# Fitting a nanobody to an acidic helical surface

A protein surface crowded with carboxylates is awkward to bind. Covering its nonpolar patches can also strip water from the charged groups beside them, which then need new partners. The helical site considered here, on an EexN family lipoprotein from Providencia, poses this problem for a nanobody (VHH). All structures and binding effects described below are computed predictions, not measurements.

Target sequence: MSKYFLLVNIIISVITTSGCNDKTSVEWYVNNHDDLVAKYTECLLTDSWHDIACKNVRSAKNHEANELDIQEGLKVAQQELFEIRESLLVSDLNTLSK

Starting nanobody: QVQLQESGGGLVQPGGSLRLSCAASGSIFHFLGMGWYRQTPGNQRELVATILVGGTAIYADSLKGRFTISRENAENTVYLQMNSLKPEDTAIYYCKYSGLSFSGTRQEYWGQGTQVTVSS

Backbone model:
């Protein structure tokens, strides 16, 4: 009886602590839009949508999509992606024209 | 505002190596990426390498394998290790910082540039 009571308490404590402190969780990003926009931008630029943090931030982005700060942040992310892709194109053209 | 401090350029013989350094300071809020571009007279700046938030590096295809970009964790400093240098690598190398401002707008900053000359 007492062994199972202690094991249940340990499991509950670990689960609760992990969920509250995870700065890559969906809940974290929903409540921390600055981190949401930054992480979403990283995931977009790296195309790393298989990573758990990138899956989580995409879920949070979809949940918060009507918020104005999210909409503006996603516009910035697309601008950065466009500029990197254009810079890579210039490098490829310079290499070909050598 | 973000200030960029570049160093490590100079004159080197073909086959030699250089390591460029760029340190960012000031009002760094959300780092997005930091890297190196280069420019020769009469041409547009071209990407050499950039390291993104999260640590992923992107390289121009023609330079992959000779150049390595790295970032010090806890610091806003990036390094470009340039090996097996060729005369074609002669250019002004510019550090670029990309980030979000505190108000959520995109910010980019450029260094003053450092000359790399590969000549015998």
């Amino acid at each position: 009886m007492s062994k199972y009571f202690l094991l249940v308490n340990i499991i509950i404590s670990v689960i609760t602590t992990s969920g509250c402190n995870d700065k890559t969780s969906v809940e974290w990003y929903v409540n921390n839009h600055d981190d949401l926009v930054a992480k979403y931008t990283e995931c977009l630029l790296t195309d790393s949508w298989h990573d758990i943090a990138c899956k989580n931030v995409r879920s949070a982005k979809n949940h918060e999509a009507n918020e104005l700060d999210i909409q503006e942040g996603l516009k910035v992310a697309q601008q950065e992606l466009f500029e990197i892709r254009e810079s890579l194109l210039v490098s490829d053209l310079n290499t070909l024209s050598k | 505002q973000v200030q960029l401090q570049e160093s490590g350029g100079g004159l080197v013989q073909p086959g030699g190596s250089l390591r460029l350094s760029c340190a960012a300071s000031g009002s760094i809020f959300h780092f997005l990426g930091m890297g190196w571009y280069r420019q020769t007279p009469g041409n547009q700046r071209e990407l050499v390498a950039t390291i993104l938030v999260g640590g992923t590096a992107i390289y121009a295809d023609s330079l992959k394998g000779r150049f390595t970009i790295s970032r010090e964790n806890a610091e806003n400093t990036v390094y470009l290790q340039m090996n097996s240098l060729k005369p074609e690598d002669t250019a002004i190398y510019y550090c670029k910082y990309s980030g979000l401002s505190f108000s959520g707008t995109r910010q980019e900053y450029w260094g003053q540039g450092t000359q790399v000359t590969v000549s015998s």

Residues are numbered sequentially along each chain, not by an antibody scheme. In the starting model, the binder's CDR1 loop rests on target A38 and T41, CDR2 on E42, L45 and T46, and CDR3 on V37, V76, E80 and E83. The framework meets the target between S87 and T95. Each trial mutates the best design so far.

## Trial 1: L52G

Replacing L52 in CDR2 with glycine is predicted to be deleterious. The leucine lies against target L45 and T46, whereas the variant has no reliable bound pose. Lost nonpolar contact and a looser backbone are both plausible causes.

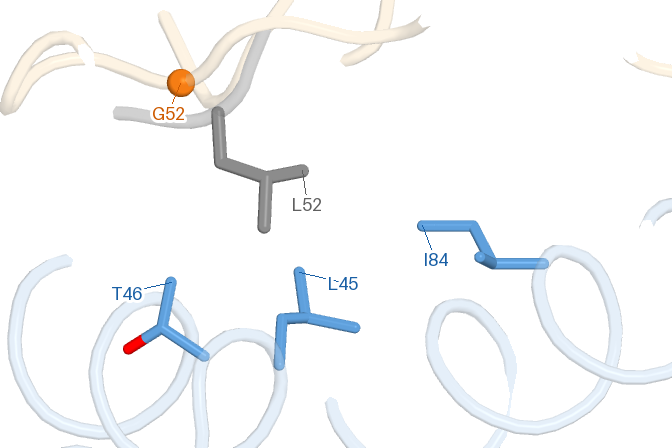
L52G overlaid on the earlier pose near target L45, T46 and I84, with the old side chain gray, the new residue orange and target residues blue. These views use one predicted model apiece and draw its polar contacts as dashes; the discussion ignores those that don't recur across predictions.

## Trial 2: H30D and T56Y

H30D in CDR1 with T56Y in CDR2 ranks lower than the start. Binder H30 originally contacts target A38, and T56 grazes target T46. The variant cannot be placed with confidence, so repulsion of the new carboxylate and crowding by the tyrosine remain conjectures.

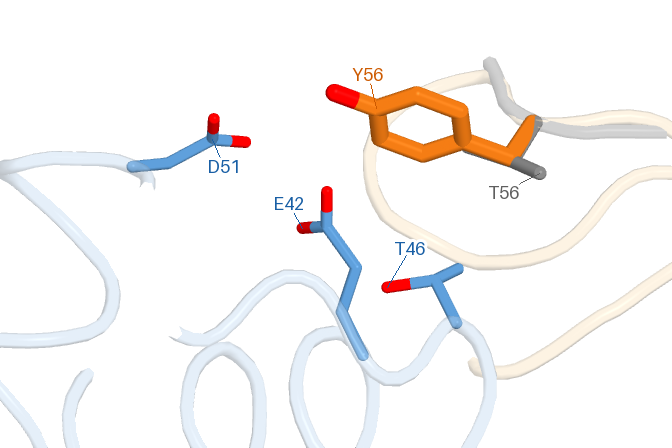
T56Y superimposed on the earlier pose, with target E42, T46 and D51.

## Trial 3: G54H and T56H

Computed binding goes down with G54H and T56H in CDR2. The original residues only brush target E42 and T46, respectively. The loop may lack room for imidazole rings, but no dependable pose is available to show this.

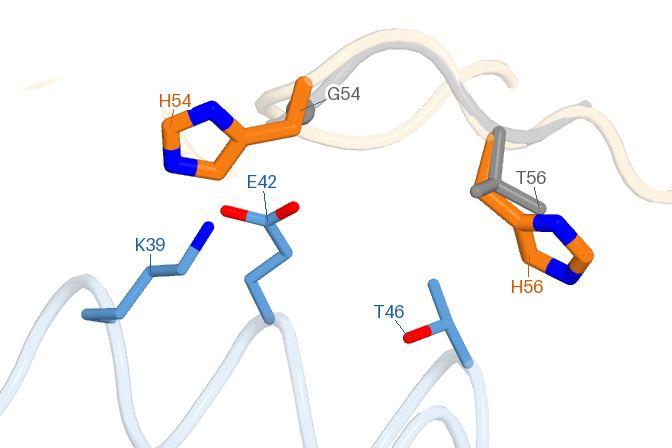
G54H and T56H laid onto the earlier pose beside target K39, E42 and T46.

## Trial 4: F29Y and S98H

The combination of F29Y in CDR1 and S98H in CDR3 underperforms in silico. Binder F29 scarcely reaches target D34, while the S98 hydroxyl hydrogen-bonds to target E80. A bulkier histidine could disrupt that bond, although the new pose is uncertain and either mutation could be responsible.

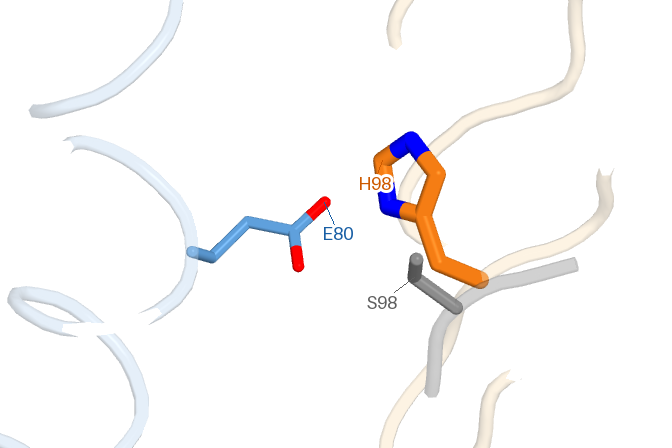
S98H beside target E80.

## Trial 5: R106K

R106K in CDR3 is expected to reduce affinity. The arginine lies against target V76 and E80 and forms salt bridges with E80 and E83; the lysine variant has no well-defined pose. Since both residues are positive, arginine's reach and broad, hydrogen-bonding guanidinium group probably matter beyond charge alone.

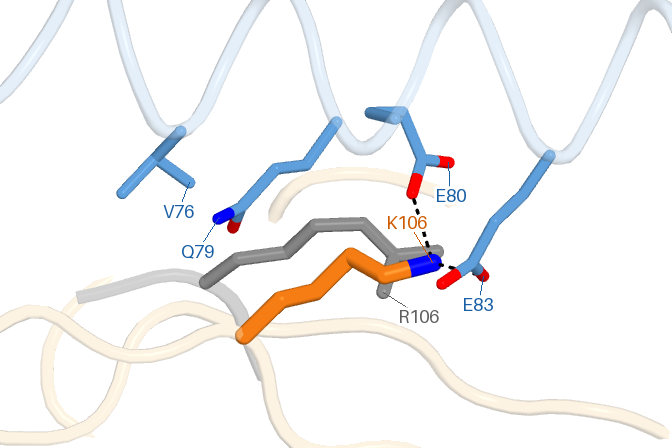
R106K with target V76, Q79, E80 and E83.

## Trial 6: L100S and R106D

Together, L100S and R106D in CDR3 rank lower, leaving the starting design in place. Serine removes the nonpolar bulk that covers target V37 and V76, and aspartate reverses the charge facing target E80 and E83. Either could explain why no convincing complex emerges.

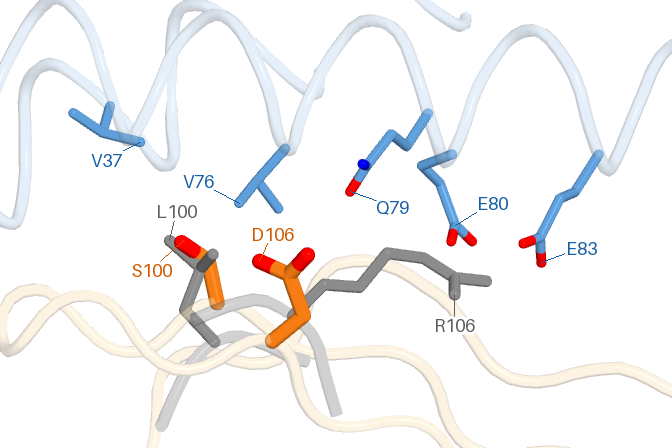
L100S and R106D overlaid on the earlier pose, with target V37, V76, E80 and E83.

## Trial 7: G33S

G33S in CDR1 is expected to enhance affinity greatly, and the variant becomes the best design so far. Glycine has no stable target contact, whereas serine hydrogen-bonds to target E80, plausibly satisfying the carboxylate with little added bulk.

The wider interface also adjusts. Binder L32 replaces H30 against target A38, while binder Q44 and L52 gain contact with target V90 and E42, respectively.

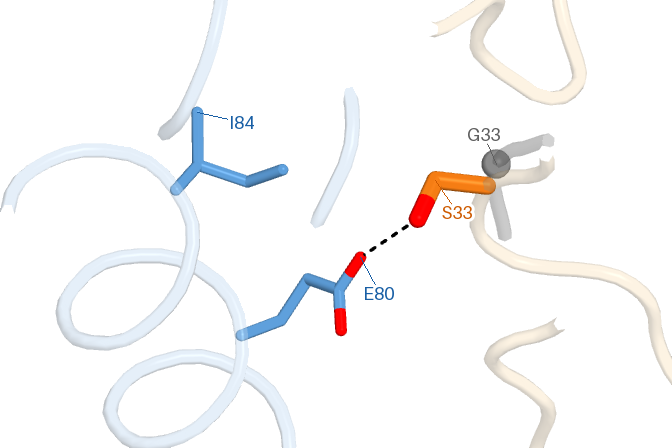
G33S near target E80 and I84.

## Trial 8: R106H

With S33 in place, R106H sends computed binding sharply down. In this background the arginine stretches across target V76, Q79, E80 and E83, with a salt bridge to E80. Histidine hydrogen-bonds to Q79 and E80 but loses the salt bridge and the packing against E80 and E83. Distant contacts also disappear, including the bond from the binder's G54 backbone to target E42. A short, mostly neutral ring appears to be a poor substitute.

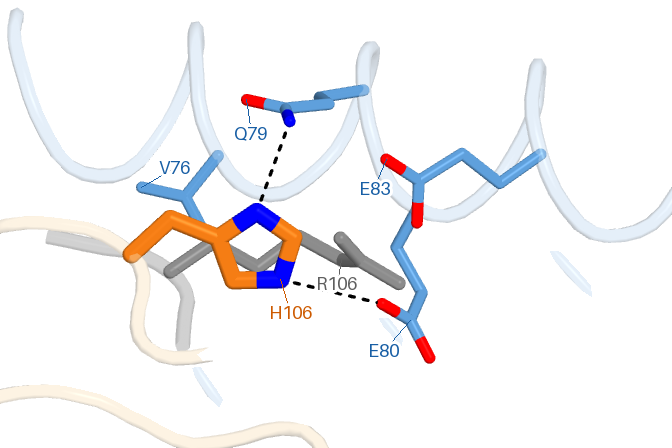
R106H among target V76, Q79, E80 and E83.

## Trial 9: H30T and R106Y

Pairing H30T with R106Y is predicted to be strongly deleterious. Threonine preserves the contact that H30 now makes with target D34. Tyrosine still covers target V76 and Q79, but exchanges the E80 salt bridge for a hydrogen bond, and binder S98 loses its own bond to E80. Weaker charge compensation is a likely contributor, though the mutations are not separated.

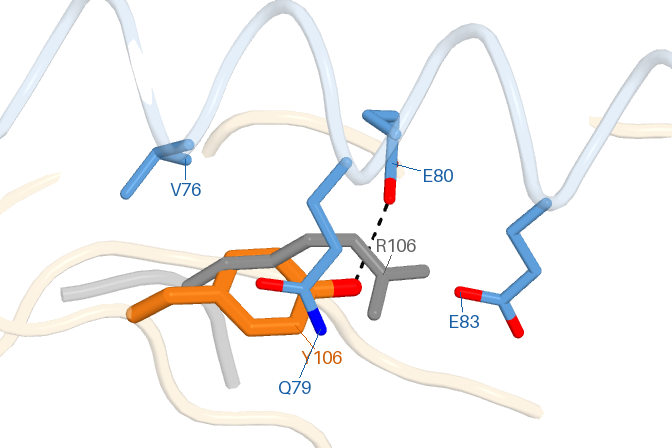
R106Y beside target V76, Q79, E80 and E83.

## Trial 10: V53Y and R106Y

V53Y in CDR2 combined with R106Y underperforms the G33S design in silico. Where valine only skims target A38 and E42, Y53 lies against A38 and K39 and hydrogen-bonds to D35. Binder Y106 again lacks the salt bridge to target E80. The new CDR2 contacts may partly offset that loss, but the pair is not kept.

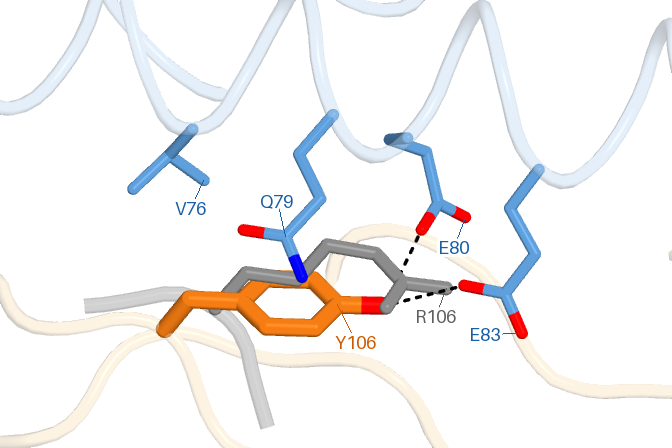
The R106Y site in this variant, with target V76, Q79, E80 and E83.

## Trial 11: S33L

The CDR1 mutation S33L ranks lower, so serine stays. Leucine touches target L45, E80 and I84, but its side chain cannot hydrogen-bond to E80, and contacts elsewhere with target D34, E42 and S87 are lost. Comparing glycine, serine and leucine suggests that a small polar partner for the carboxylate matters more here than filling space.

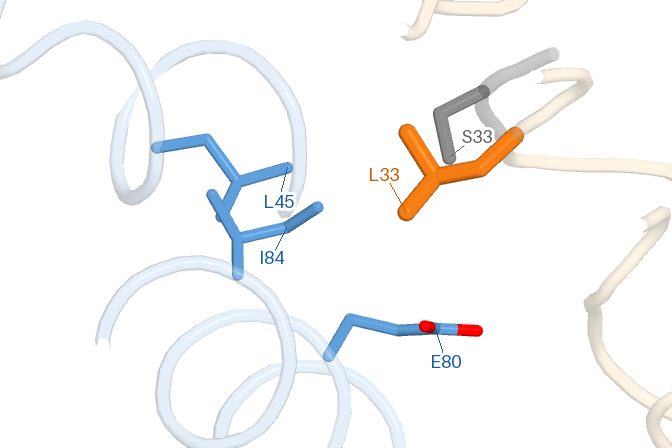
S33L with target L45, E80 and I84.

## Trial 12: G104N and R106L

Computed binding falls steeply when CDR3 carries G104N and R106L. Binder G104 has only glancing contact with target E72 and V76, and asparagine merely brushes D34, V37 and D69. Leucine at 106 retains only target V76, while binder E108 now sits close to the like-charged target E80. Removing arginine may thus both cost an attraction and expose a repulsion.

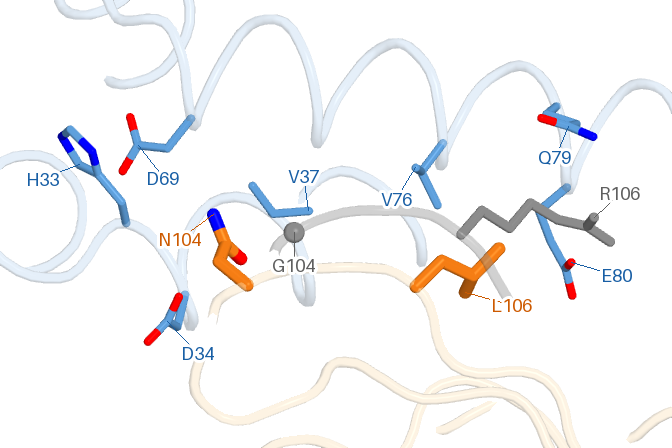
G104N and R106L with target residues including D34, D69, V76 and E80.

## Trial 13: F29I and V53Y

F29I with V53Y outperforms the G33S design in silico, and both mutations are carried forward. Isoleucine gives up the contact that F29 has with target D34. Tyrosine spreads over target D35, A38 and K39, largely beyond valine's reach, and hydrogen-bonds to D35, as binder H30 now does too. A ring tipped with a hydroxyl seems suited to this mixed patch, although a contribution from F29I cannot be excluded.

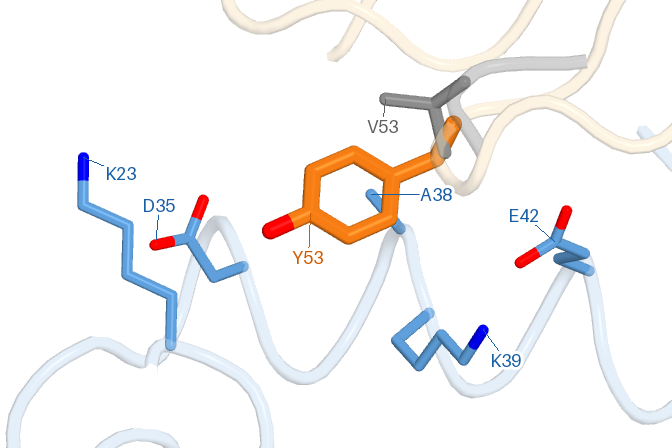
V53Y with target residues including D35, A38, K39 and E42.

## Trial 14: Y53F and R106Y

Introducing Y53F and R106Y is expected to reduce affinity substantially, and neither is retained. Phenylalanine keeps the packing on target D35, A38 and K39 but lacks the hydroxyl that bonds to D35. Binder Y106 hydrogen-bonds to target E80 and E83, yet forms no salt bridge. Both mutations alter how a carboxylate is paired, and their costs cannot be apportioned.

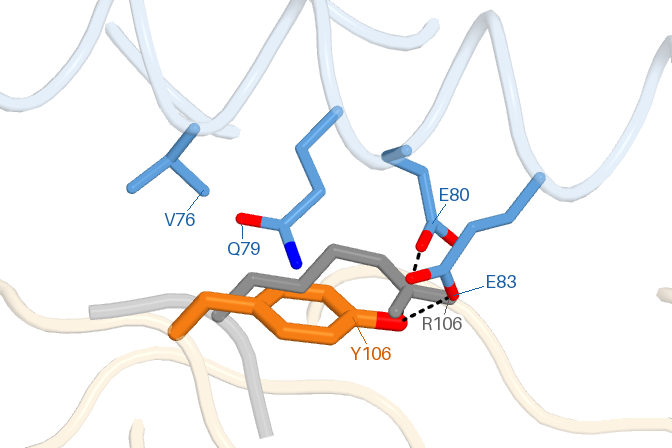
R106Y shown against target V76, Q79, E80 and E83.

## Trial 15: L100M and G104R

The CDR3 pair L100M and G104R is predicted to be beneficial and joins the best design so far. Methionine contacts target D34, V37 and V76, just as leucine does. Arginine replaces a barely engaged glycine, forming salt bridges with target D34 and D69 and resting on E72, while binder H30 loses its bond to target D35. The added charge pairing is an attractive explanation, but methionine may also fit better.

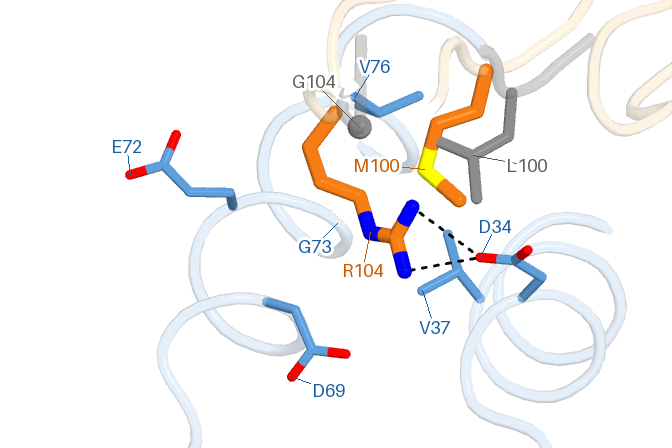
L100M and G104R among target D34, V37, D69, E72 and V76.

## Trial 16: H30A and K96H

With H30A in CDR1 and K96H at the base of CDR3, the design ranks far lower and is not kept. Alanine removes a ring that lies against target D34 and hydrogen-bonds to its backbone. Binder K96, initially paired with target E83, has no persistent target contact by this stage, though it may support the loop or the charge balance. Without a trustworthy pose, the cause remains unresolved.

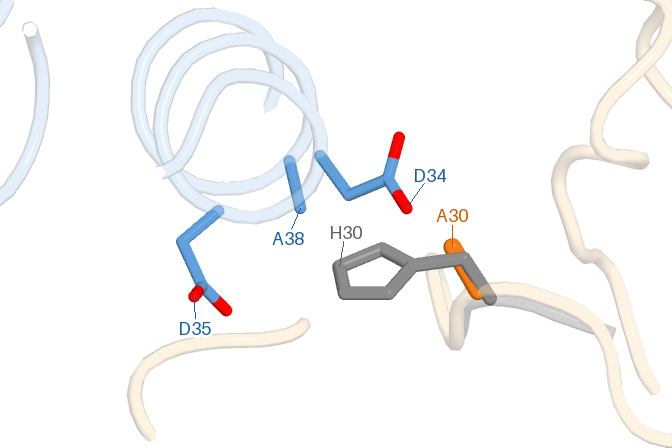
H30A superimposed on the earlier pose near target D34, D35 and A38.

## The resulting design: F29I, G33S, V53Y, L100M and G104R

The design from trial 15 is the best overall. It ranks far higher than the start, and its interface is predicted with confidence.

Final nanobody: QVQLQESGGGLVQPGGSLRLSCAASGSIIHFLSMGWYRQTPGNQRELVATILYGGTAIYADSLKGRFTISRENAENTVYLQMNSLKPEDTAIYYCKYSGMSFSRTRQEYWGQGTQVTVSS

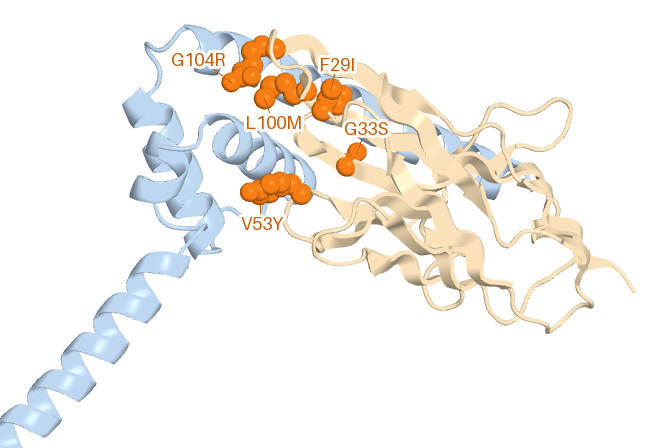
The final complex, with the target pale blue, the binder pale orange and side chains that differ from the start as orange spheres.

## What this target wants from a binder

The predictions favor hydrogen-bond donors and positive charge around target E80: small hydroxyls at binder positions 33 and 98, and arginine at 106. Single mutations support S33 and R106 most directly. Evidence from paired mutations also favors arginine at 104, facing target D34 and D69, and tyrosine at 53, reaching target D35. Binder H30 seems worth keeping, although it is never changed alone.

Nonpolar side chains complete the modelled interface. Binder M100 covers target V37 and V76, L52 and I58 meet target L45, and framework L47 lies against target S87 and L88.

The predictions argue against replacing R106, even with lysine, removing the side chain at 52, or placing leucine at 33. Less directly, they discourage bulky rings at 54, 56 and 98 and new carboxylates facing the site. Overall, they favor side chains that cover the helices while giving the neighboring acidic groups a polar or positively charged partner.